A tryptophan, set in a strand with phenylalanine, isoleucine and glutamate side chains nearby, is the most distinctive residue of this site. The target is a sulfatase-modifying factor enzyme-like domain-containing protein from Bacteroidota, and the binder is an antibody Fv. All structures and binding effects described here are computational predictions, with no experimental measurements behind them.

Target sequence: MLPFNHFKIWVGVALTGLLYMGCSSKETLEVVTVKQFGHFVAETNYITDAERFGWSFVQQDILNFTIEEGVSWRIPYGDQTADDNMPVTQVSYNDALAYCKWSGTKLPSYEDYWLFTANDTRNININSEGIQVFTVANIIGNVWDITTSENSKGEIRLAGGSYLCSKNTCDGSNPTRKLFVDKTTGNSNIGFSILKN

Starting design: VH: QVQLVQSGAEVKKPGSSVKVSCKASGYPFSYFGISWVRQAPGQGLEYLGIINPDSGETNYNEKFKGRVTITADKSTSTAYMELSSLRSEDTAVYYCARDLNKKPVGHQRLDVWGQGTMVTVSS VL: DVVMTQSPLSLPVTLGQPASISCRSSQSLLDSNGINHLYWFQQRPGQSPRRLIYEATKRSSGVPDRFSGSGSGTDFTLKISRVEAEDVGVYYCMQSREFPATFGQGTKLEIK

Structure prediction before any mutation:
Amino acid sequence: MLPFNHFKIWVGVALTGLLYMGCSSKETLEVVTVKQFGHFVAETNYITDAERFGWSFVQQDILNFTIEEGVSWRIPYGDQTADDNMPVTQVSYNDALAYCKWSGTKLPSYEDYWLFTANDTRNININSEGIQVFTVANIIGNVWDITTSENSKGEIRLAGGSYLCSKNTCDGSNPTRKLFVDKTTGNSNIGFSILKN
Amino acid sequence: QVQLVQSGAEVKKPGSSVKVSCKASGYPFSYFGISWVRQAPGQGLEYLGIINPDSGETNYNEKFKGRVTITADKSTSTAYMELSSLRSEDTAVYYCARDLNKKPVGHQRLDVWGQGTMVTVSS
Amino acid sequence: DVVMTQSPLSLPVTLGQPASISCRSSQSLLDSNGINHLYWFQQRPGQSPRRLIYEATKRSSGVPDRFSGSGSGTDFTLKISRVEAEDVGVYYCMQSREFPATFGQGTKLEIK
């Protein structure tokens, strides 16, 4: 047995491991904002699925949604223009992919979402006096995040939950949670995040 | 795209029944209502009723209650309207329309219409 | 049932000129949230109805901006700022504040 050969191999594996970790730590998951999506639309004249349909879903509370006409990523609830700093919503999987293609970024898989949010210890405070405030700060539990992961019907898995979720309802912090939508579905509480170098 | 494709024209005798189909495509069928509207030749539009395809719940214009039956089959994305005890004044084009409010209690919002089905009732 | 009354029933218009159609309901169509449950449809000769305006004032997707709706409560108006040849047809208002939905009699728009 040659201990020096094992030591050299061990050092090479460690250096390879450090290089791999360095490459992995350079990618970050970032919520796409209304401002960022607006830049994409301004440059490309992109029309979202919700705009093309003339309707989309609006989540009224954890259990109830309505179908509303004239809602879009600009006016996600139908009454007020979305704040530039907020996560973009009323976007489908198709819309998110179009953004990623234009920006040279990619959507996470479901597994990647949880890998890159592993250190997100968001303390979701659902008792915020009935105020529905979107923030860019935390990824988990802000808006449902579109992923690339599909079921056998070709529906897209959503991750992380939204500001409407609690542990007793949709429990978006639970990575075993299964929620799927078709590729053209938007909602007032569905957005997306991108993997960025 | 969203389409509502209806069955072909029908010629019926008084006292018989007619069943018109409406095949939906291009959208999630069970999330929307299907309403039925008719138009007699050279006349205006008349609302018949609605179905919620998810629950099967219906509501009918009182004028037609007892003669009209609306059903849906989620597995085929198809709604049906059957009108019984036909009379000559039932001669009309029958339309199905997608309703953005599937609840059969008002606030109907008809956005996409089928091509229509001519039903002629003659002796 | 809510009665919907349109005026005029026949509307001959010179090409390129404005047109205006009135619709009156037998009761208010305004709900407690400030929404008017009034809709406008166009039916071109030999075609199915096409929705133009929803909630009294909002254009449906793909409807040209020469079409506009106004009014609240019981009195509503559809306007066409510049009539084009393709605008020939019958125009209906519909209420859905109360079940069943009911339609006006229709207004036949023709080019002089």
């Amino acid at each position: 047995m040659l201990p020096f050969n094992h030591f050299k191999i061990w050092v090479g594996v460690a250096l390879t491991g450090l290089l791999y970790m360095g490459c992995s730590s350079k990618e970050t998951l970032e919520v796409v904002t209304v401002k960022q999506f607006g830049h994409f639309v301004a440059e490309t004249n992109y029309i979202t699925d919700a705009e093309r349909f003339g309707w989309s879903f609006v989540q009224q509370d954890i259990l109830n949604f309505t179908i509303e006409e004239g809602v879009s990523w600009r006016i996600p609830y139908g009454d007020q223009t979305a704040d530039d700093n907020m996560p973009v919503t009323q976007v489908s999987y198709n819309d998110a992919l179009a953004y990623c293609k234009w920006s040279g970024t990619k959507l996470p898989s479901y597994e990647d979402y949880w890998l890159f949010t592993a250190n997100d210890t968001r303390n979701i405070n659902i008792n915020s006096e009935g105020i529905q405030v979107f923030t860019v700060a935390n990824i988990i539990g802000n808006v449902w995040d579109i992923t690339t992961s599909e079921n056998s019907k070709g529906e897209i898995r959503l991750a992380g939950g939204s500001y409407l979720c609690s542990k007793n309802t949709c429990d978006g912090s639970n990575p075993t949670r299964k929620l799927f939508v078709d590729k053209t579905t938007g909602n007032s509480n569905i957005g997306f995040s991108i993997l960025k170098n | 795209q969203v389409q509502l494709v209806q069955s072909g024209a029908e010629v019926k005798k008084p006292g018989s029944s007619v069943k018109v189909s409406c095949k939906a495509s291009g959208y999630p069928f069970s999330y929307f209502g299907i309403s039925w509207v008719r138009q007699a030749p050279g006349q205006g539009l008349e609302y018949l009723g609605i179905i919620n395809p998810d629950s099967g719940e219906t509501n009918y214009n009182e004028k037609f209650k007892g003669r009209v039956t609306i059903t849906a089959d989620k597995s085929t994305s198809t709604a049906y309207m059957e009108l019984s005890s036909l009379r000559s004044e039932d001669t009309a084009v029958y339309y199905c329309a997608r309703d953005l409010n599937k609840k059969p209690v008002g606030h109907q919002r008809l956005d996409v219409w089928g091509q229509g089905t001519m039903v002629t009732v003659s002796s | 049932d809510v009665v919907m009354t349109q005026s005029p029933l026949s509307l001959p218009v010179t090409l390129g000129q404005p047109a205006s159609i009135s619709c009156r309901s037998s009761q208010s169509l305004l709900d407690s949230n400030g929404i008017n449950h009034l809709y406008w449809f166009q039916q071109r000769p030999g075609q199915s109805p096409r929705r133009l305006i929803y909630e009294a004032t909002k254009r449906s997707s793909g409807v040209p901006d020469r079409f506009s709706g106004s009014g609240s409560g019981t009195d509503f108006t559809l306007k066409i700022s510049r009539v084009e040849a393709e605008d020939v047809g019958v125009y209906y208002c519909m209420q859905s504040r109360e079940f069943p939905a009911t339609f006006g009699q229709g207004t036949k728009l023709e080019i002089k």

Binder residues are marked HC (heavy chain) or LC (light chain), and unmarked residues belong to the target. Numbering is sequential along each chain. The starting design is the first lead, and each variant is made from, and compared with, the current lead.

The first variant pairs HC p.Phe32Glu with LC p.Tyr54Phe, and predicted affinity decreases sharply. In the lead, HC Phe32 of CDR-H1 rests against Trp55 and Ile67, while the framework residue LC Tyr54 lies against Glu69. The variant has no reliable modelled pose. A carboxylate probably suits those hydrophobic neighbours poorly, but the lost tyrosine hydroxyl may also matter.

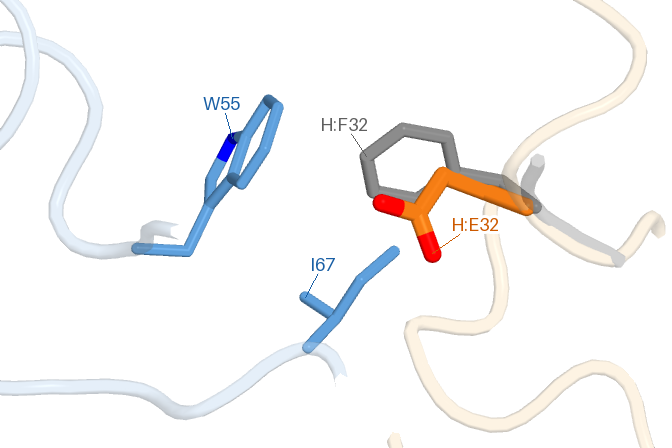
HC p.Phe32Glu is overlaid on the lead's pose beside Trp55 and Ile67, with the old side chain gray, the new one orange and target residues blue. Dashes in these pictures mark polar contacts in a single prediction; the description keeps to bonds found in a majority of the models.

With HC p.Tyr31Leu, predicted affinity decreases steeply. The CDR-H1 tyrosine leans on Phe57, and with leucine the binder cannot be placed confidently. Hydrophobicity alone seems insufficient here, perhaps because leucine lacks the ring's reach and flat face.

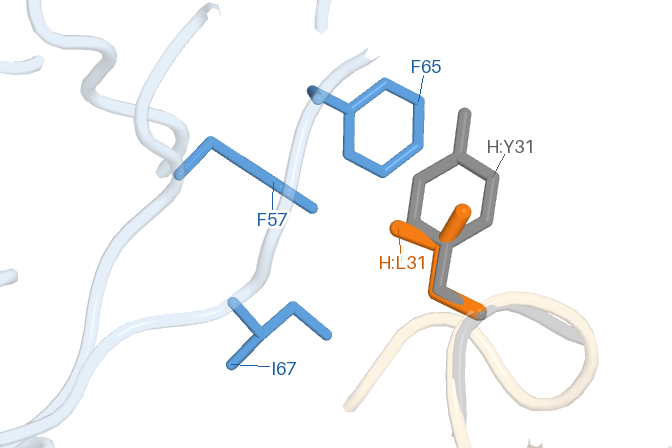
HC p.Tyr31Leu is overlaid on the lead's pose near Phe57, Phe65 and Ile67.

Combining HC p.Arg98Gln and HC p.Leu100Arg in CDR-H3 greatly decreases predicted affinity. In the lead, HC Arg98 only grazes Trp55, whereas HC Leu100 nestles against Trp55, Ile67 and Glu69. No dependable pose remains. Burying a charge in this partly hydrophobic spot is a plausible cost, though neither edit is tested alone.

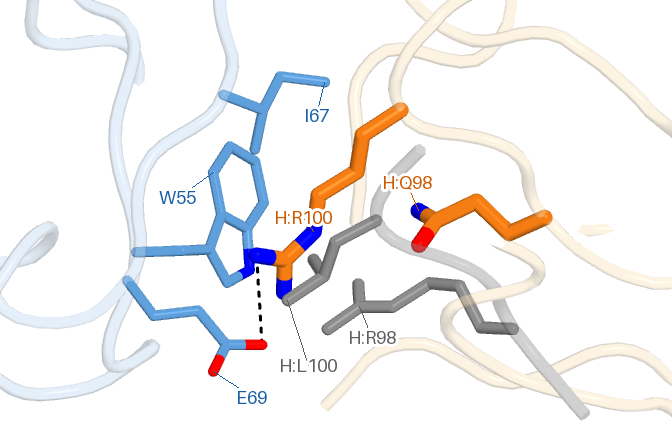
HC p.Leu100Arg and HC p.Arg98Gln appear with Trp55, Ile67 and Glu69.

Next come HC p.Ser30Lys and HC p.Leu100Tyr, and predicted affinity increases. HC position 30 makes no lasting target contact with either side chain. HC Tyr100 keeps the leucine's partners, Trp55, Ile67 and Glu69, and its broader ring may cover them better, although the gain belongs to the pair. Both edits are carried forward.

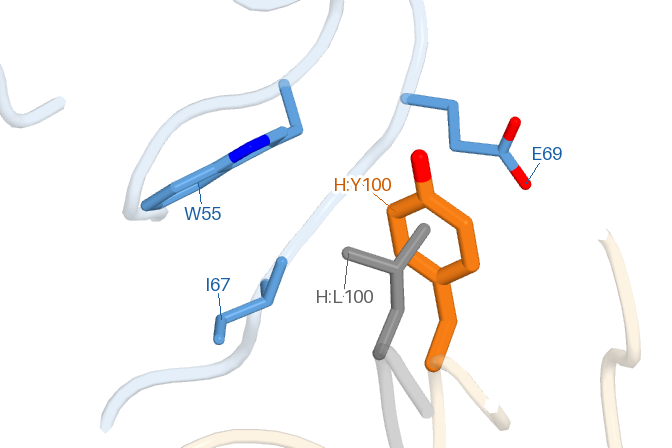
HC p.Leu100Tyr appears with Trp55, Ile67 and Glu69.

When HC p.Tyr31Phe accompanies HC p.Tyr100Ala, predicted affinity decreases. HC Phe31 retains the tyrosine's current partners, Phe57 and Phe65, and adds Ile67. HC Ala100 still touches Glu69 but no longer reaches Trp55 or Ile67. The binder shifts, and HC Arg109 loses its hydrogen bond to the Ile67 backbone. Reduced hydrophobic coverage by alanine is a reasonable explanation, but it is not isolated.

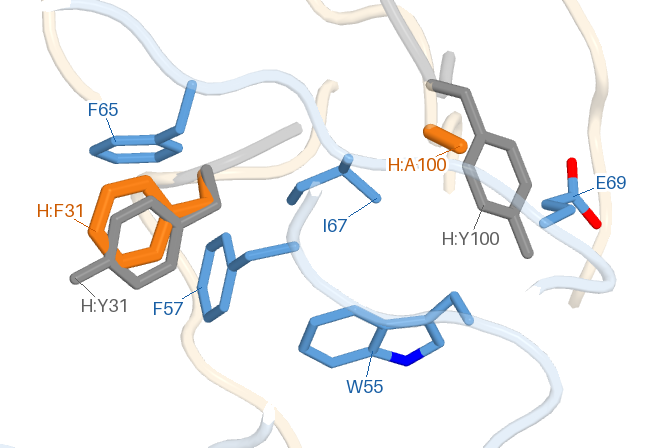
HC p.Tyr31Phe and HC p.Tyr100Ala appear with Trp55, Phe57, Phe65, Ile67 and Glu69.

Together, HC p.Phe32Leu and HC p.Val105Tyr increase predicted affinity. HC Leu32 meets Trp55 and Ile67 as phenylalanine does, and HC position 105 has no stable contact before or after. The pose changes, however: HC Val2, HC Tyr27 and HC Pro28 settle against the helical Phe53, while HC Tyr31 leaves Phe65 and HC Arg109 gives up its bond to the Ile67 backbone. The smaller leucine may permit this reseating, though either edit could contribute. This variant becomes the current lead.

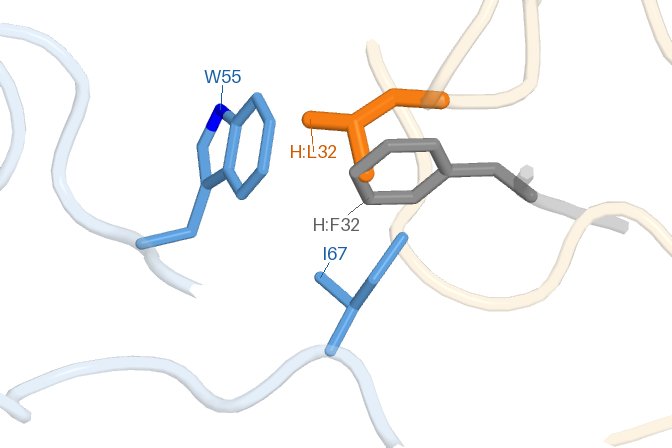
HC p.Phe32Leu appears with Trp55 and Ile67.

For HC p.Tyr31Ile with HC p.Arg109Phe, the decrease in predicted affinity is large. In the reseated lead, HC Tyr31 touches Trp55, Phe57, Asp182 and Thr185 and hydrogen-bonds to Asp182, while HC Arg109 of CDR-H3 forms a salt bridge with Glu69. Neither replacement can supply those polar interactions, which may be why no convincing pose emerges.

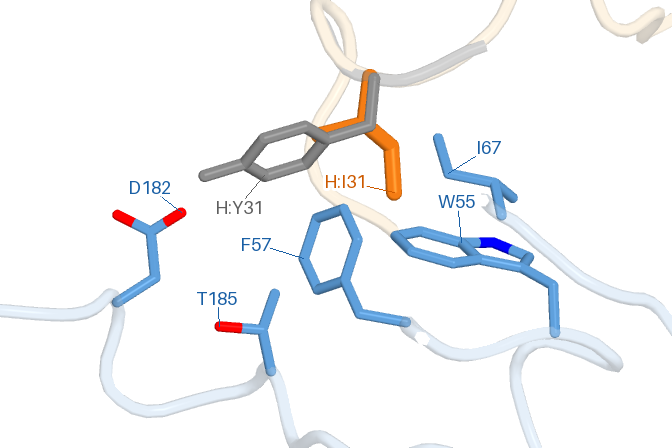
HC p.Tyr31Ile is overlaid on the lead's pose near Trp55, Phe57, Ile67, Asp182 and Thr185.

On its own, HC p.Arg109Tyr sharply decreases predicted affinity. Tyrosine still lies against Glu69, but the salt bridge is gone, and HC Tyr31 loses touch with Thr185. Contact alone apparently cannot replace a positive charge facing this carboxylate.

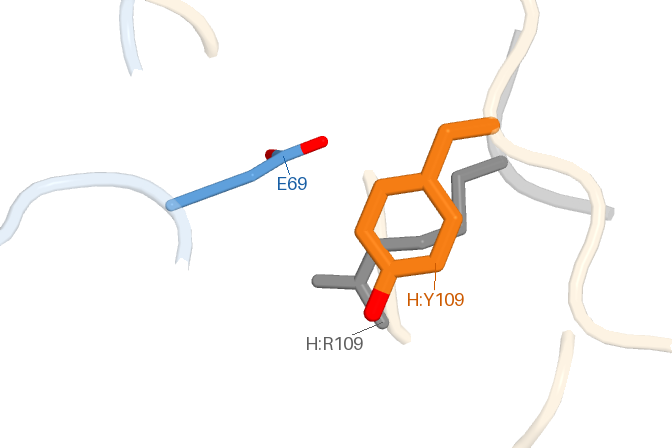
HC p.Arg109Tyr appears with Glu69.

With HC p.Pro53Asn in CDR-H2, predicted affinity increases. Neither residue touches the target consistently, but HC Lys102 in CDR-H3 gains a salt bridge with Glu68. Removing proline's backbone constraint might let neighbouring loops adjust, though the contacts do not establish a cause. The edit joins the current lead.

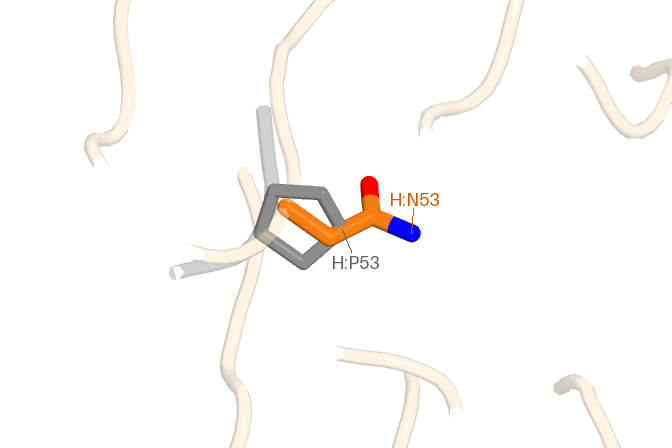
HC p.Pro53Asn is shown, with no target residue close enough to draw.

After HC p.Leu32Tyr, predicted affinity decreases greatly. Leucine fits against Trp55 and Ile67, whereas the tyrosine variant yields no trustworthy pose. Since earlier leads accommodate phenylalanine here, the difficulty may be the added hydroxyl, or less room for a ring in the shifted pose.

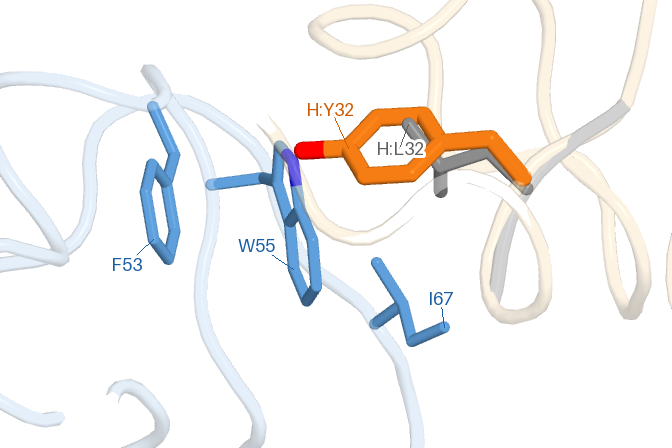
HC p.Leu32Tyr is overlaid on the lead's pose near Phe53, Trp55 and Ile67.

The CDR-H1 edit HC p.Pro28Trp brings a large decrease in predicted affinity. Tryptophan keeps proline's contacts with Phe53 and Trp55, reaches Asp182 and hydrogen-bonds to Thr184. Elsewhere, HC Tyr31 gains contact with Ile67 but loses its hydrogen bond to Asp182, HC Leu32 leaves Ile67, and LC Tyr54 leaves Glu69. The bulky ring seems to make its new contacts at the expense of more useful ones.

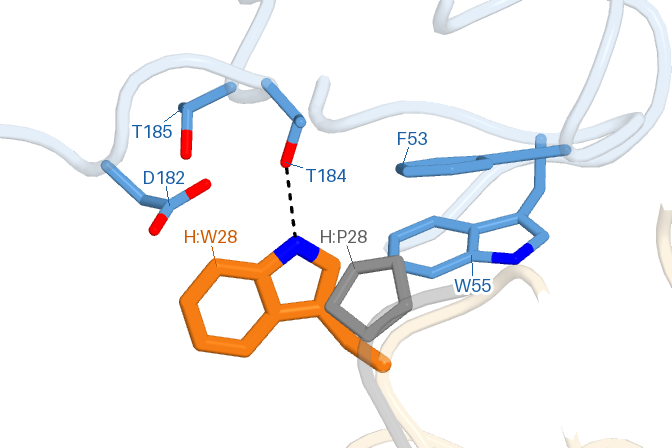
HC p.Pro28Trp appears with Phe53, Trp55, Asp182, Thr184 and Thr185.

HC p.Lys102Leu leaves predicted affinity essentially unchanged. Lysine hydrogen-bonds to the Ile67 backbone and pairs with Glu68, while leucine merely brushes Ile67. These polar bonds may be worth little overall, perhaps because water competes for them, so the Glu68 bridge is a doubtful explanation for the earlier gain. The current lead keeps lysine.

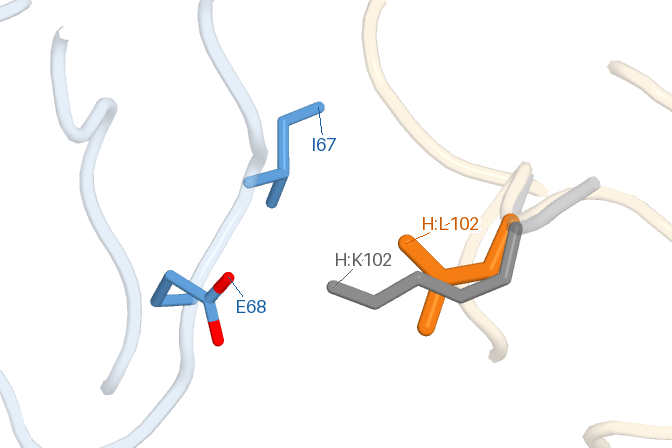
HC p.Lys102Leu appears with Ile67 and Glu68.

With HC p.Arg109Asn, predicted affinity decreases steeply. The salt bridge to Glu69 gives way to a hydrogen bond, and HC Lys102 loses its bridge to Glu68. As with tyrosine, a neutral side chain seems a poor substitute for the long, charged arginine.

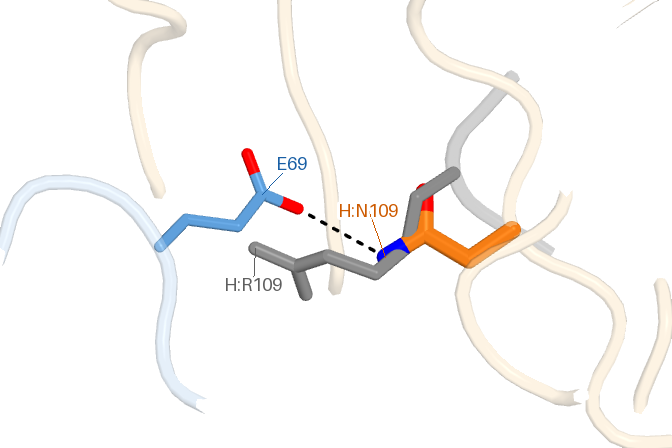
HC p.Arg109Asn appears with Glu69.

Pairing HC p.Arg98Lys with HC p.Asp111Gly in CDR-H3 decreases predicted affinity. Lysine preserves arginine's hydrogen bond to the Phe53 backbone, and glycine removes a negative charge close to Glu69. HC Tyr100 gains a hydrogen bond to Glu69, while HC Lys102 loses its Glu68 bridge. These mostly benign changes do not explain the result, though glycine might loosen the loop.

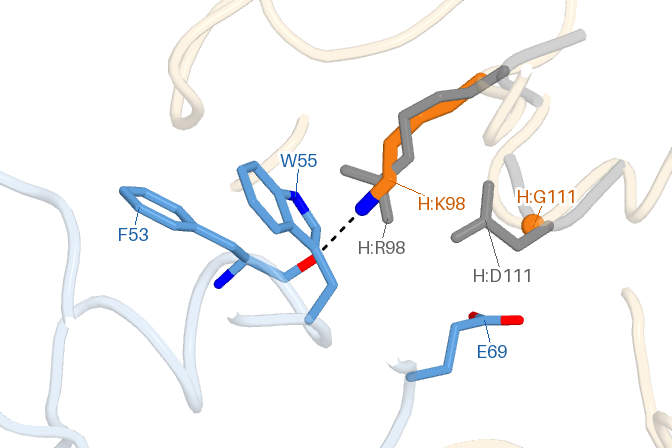
HC p.Arg98Lys and HC p.Asp111Gly appear with Phe53, Trp55 and Glu69.

When HC p.Lys102Glu comes with LC p.Tyr54Glu, predicted affinity decreases sharply. In the lead, HC Lys102 engages Ile67 and Glu68, and LC Tyr54 rests on Glu69. The variant cannot be positioned reliably. Both edits put negative charge beside target glutamates, so repulsion is a likely cause.

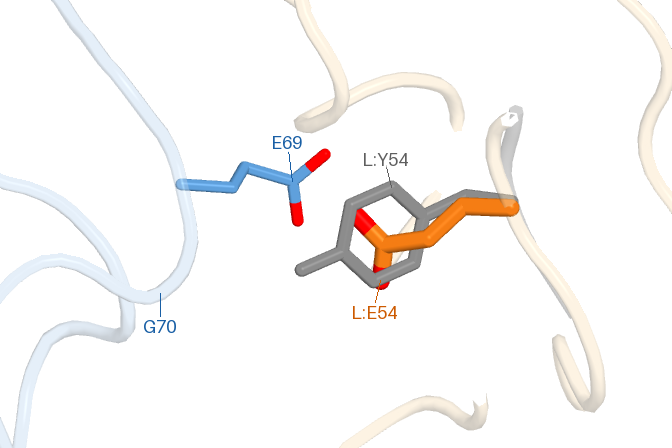
LC p.Tyr54Glu is overlaid on the lead's pose near Glu69 and Gly70.

The best design overall carries HC p.Ser30Lys, HC p.Phe32Leu, HC p.Pro53Asn, HC p.Leu100Tyr and HC p.Val105Tyr. Its predicted affinity is far higher than the starting design's, and its interface is modelled with confidence.

Final design: VH: QVQLVQSGAEVKKPGSSVKVSCKASGYPFKYLGISWVRQAPGQGLEYLGIINNDSGETNYNEKFKGRVTITADKSTSTAYMELSSLRSEDTAVYYCARDYNKKPYGHQRLDVWGQGTMVTVSS VL: DVVMTQSPLSLPVTLGQPASISCRSSQSLLDSNGINHLYWFQQRPGQSPRRLIYEATKRSSGVPDRFSGSGSGTDFTLKISRVEAEDVGVYYCMQSREFPATFGQGTKLEIK

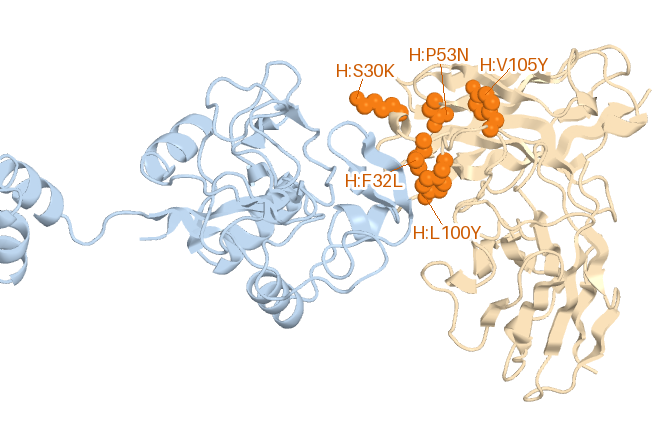
The whole final complex shows the target in pale blue, the binder in pale orange and side chains that differ from the start as orange spheres.

Against this target, the predictions favor closely fitted hydrophobic cover over Phe53, Trp55, Phe57 and Ile67. HC Tyr27 and a compact HC Pro28 meet Phe53, whose backbone bonds to HC Arg98. HC position 31 prefers an aromatic ring, with tyrosine also bonding to Asp182. Leucine at HC position 32 and tyrosine at HC position 100 suit Trp55 and Ile67, although each enters alongside another edit. At Glu69, the predictions favor positive charge, most clearly from HC Arg109, accompanied by a salt bridge from LC Arg51 and the ring of LC Tyr54. The bridge to Glu68 appears dispensable. The predictions argue against aliphatic replacements for HC Tyr31, neutral ones for HC Arg109, tryptophan at HC position 28 and tyrosine at HC position 32. Less directly, paired edits warn against charges in the hydrophobic patch and new acids beside the target's glutamates.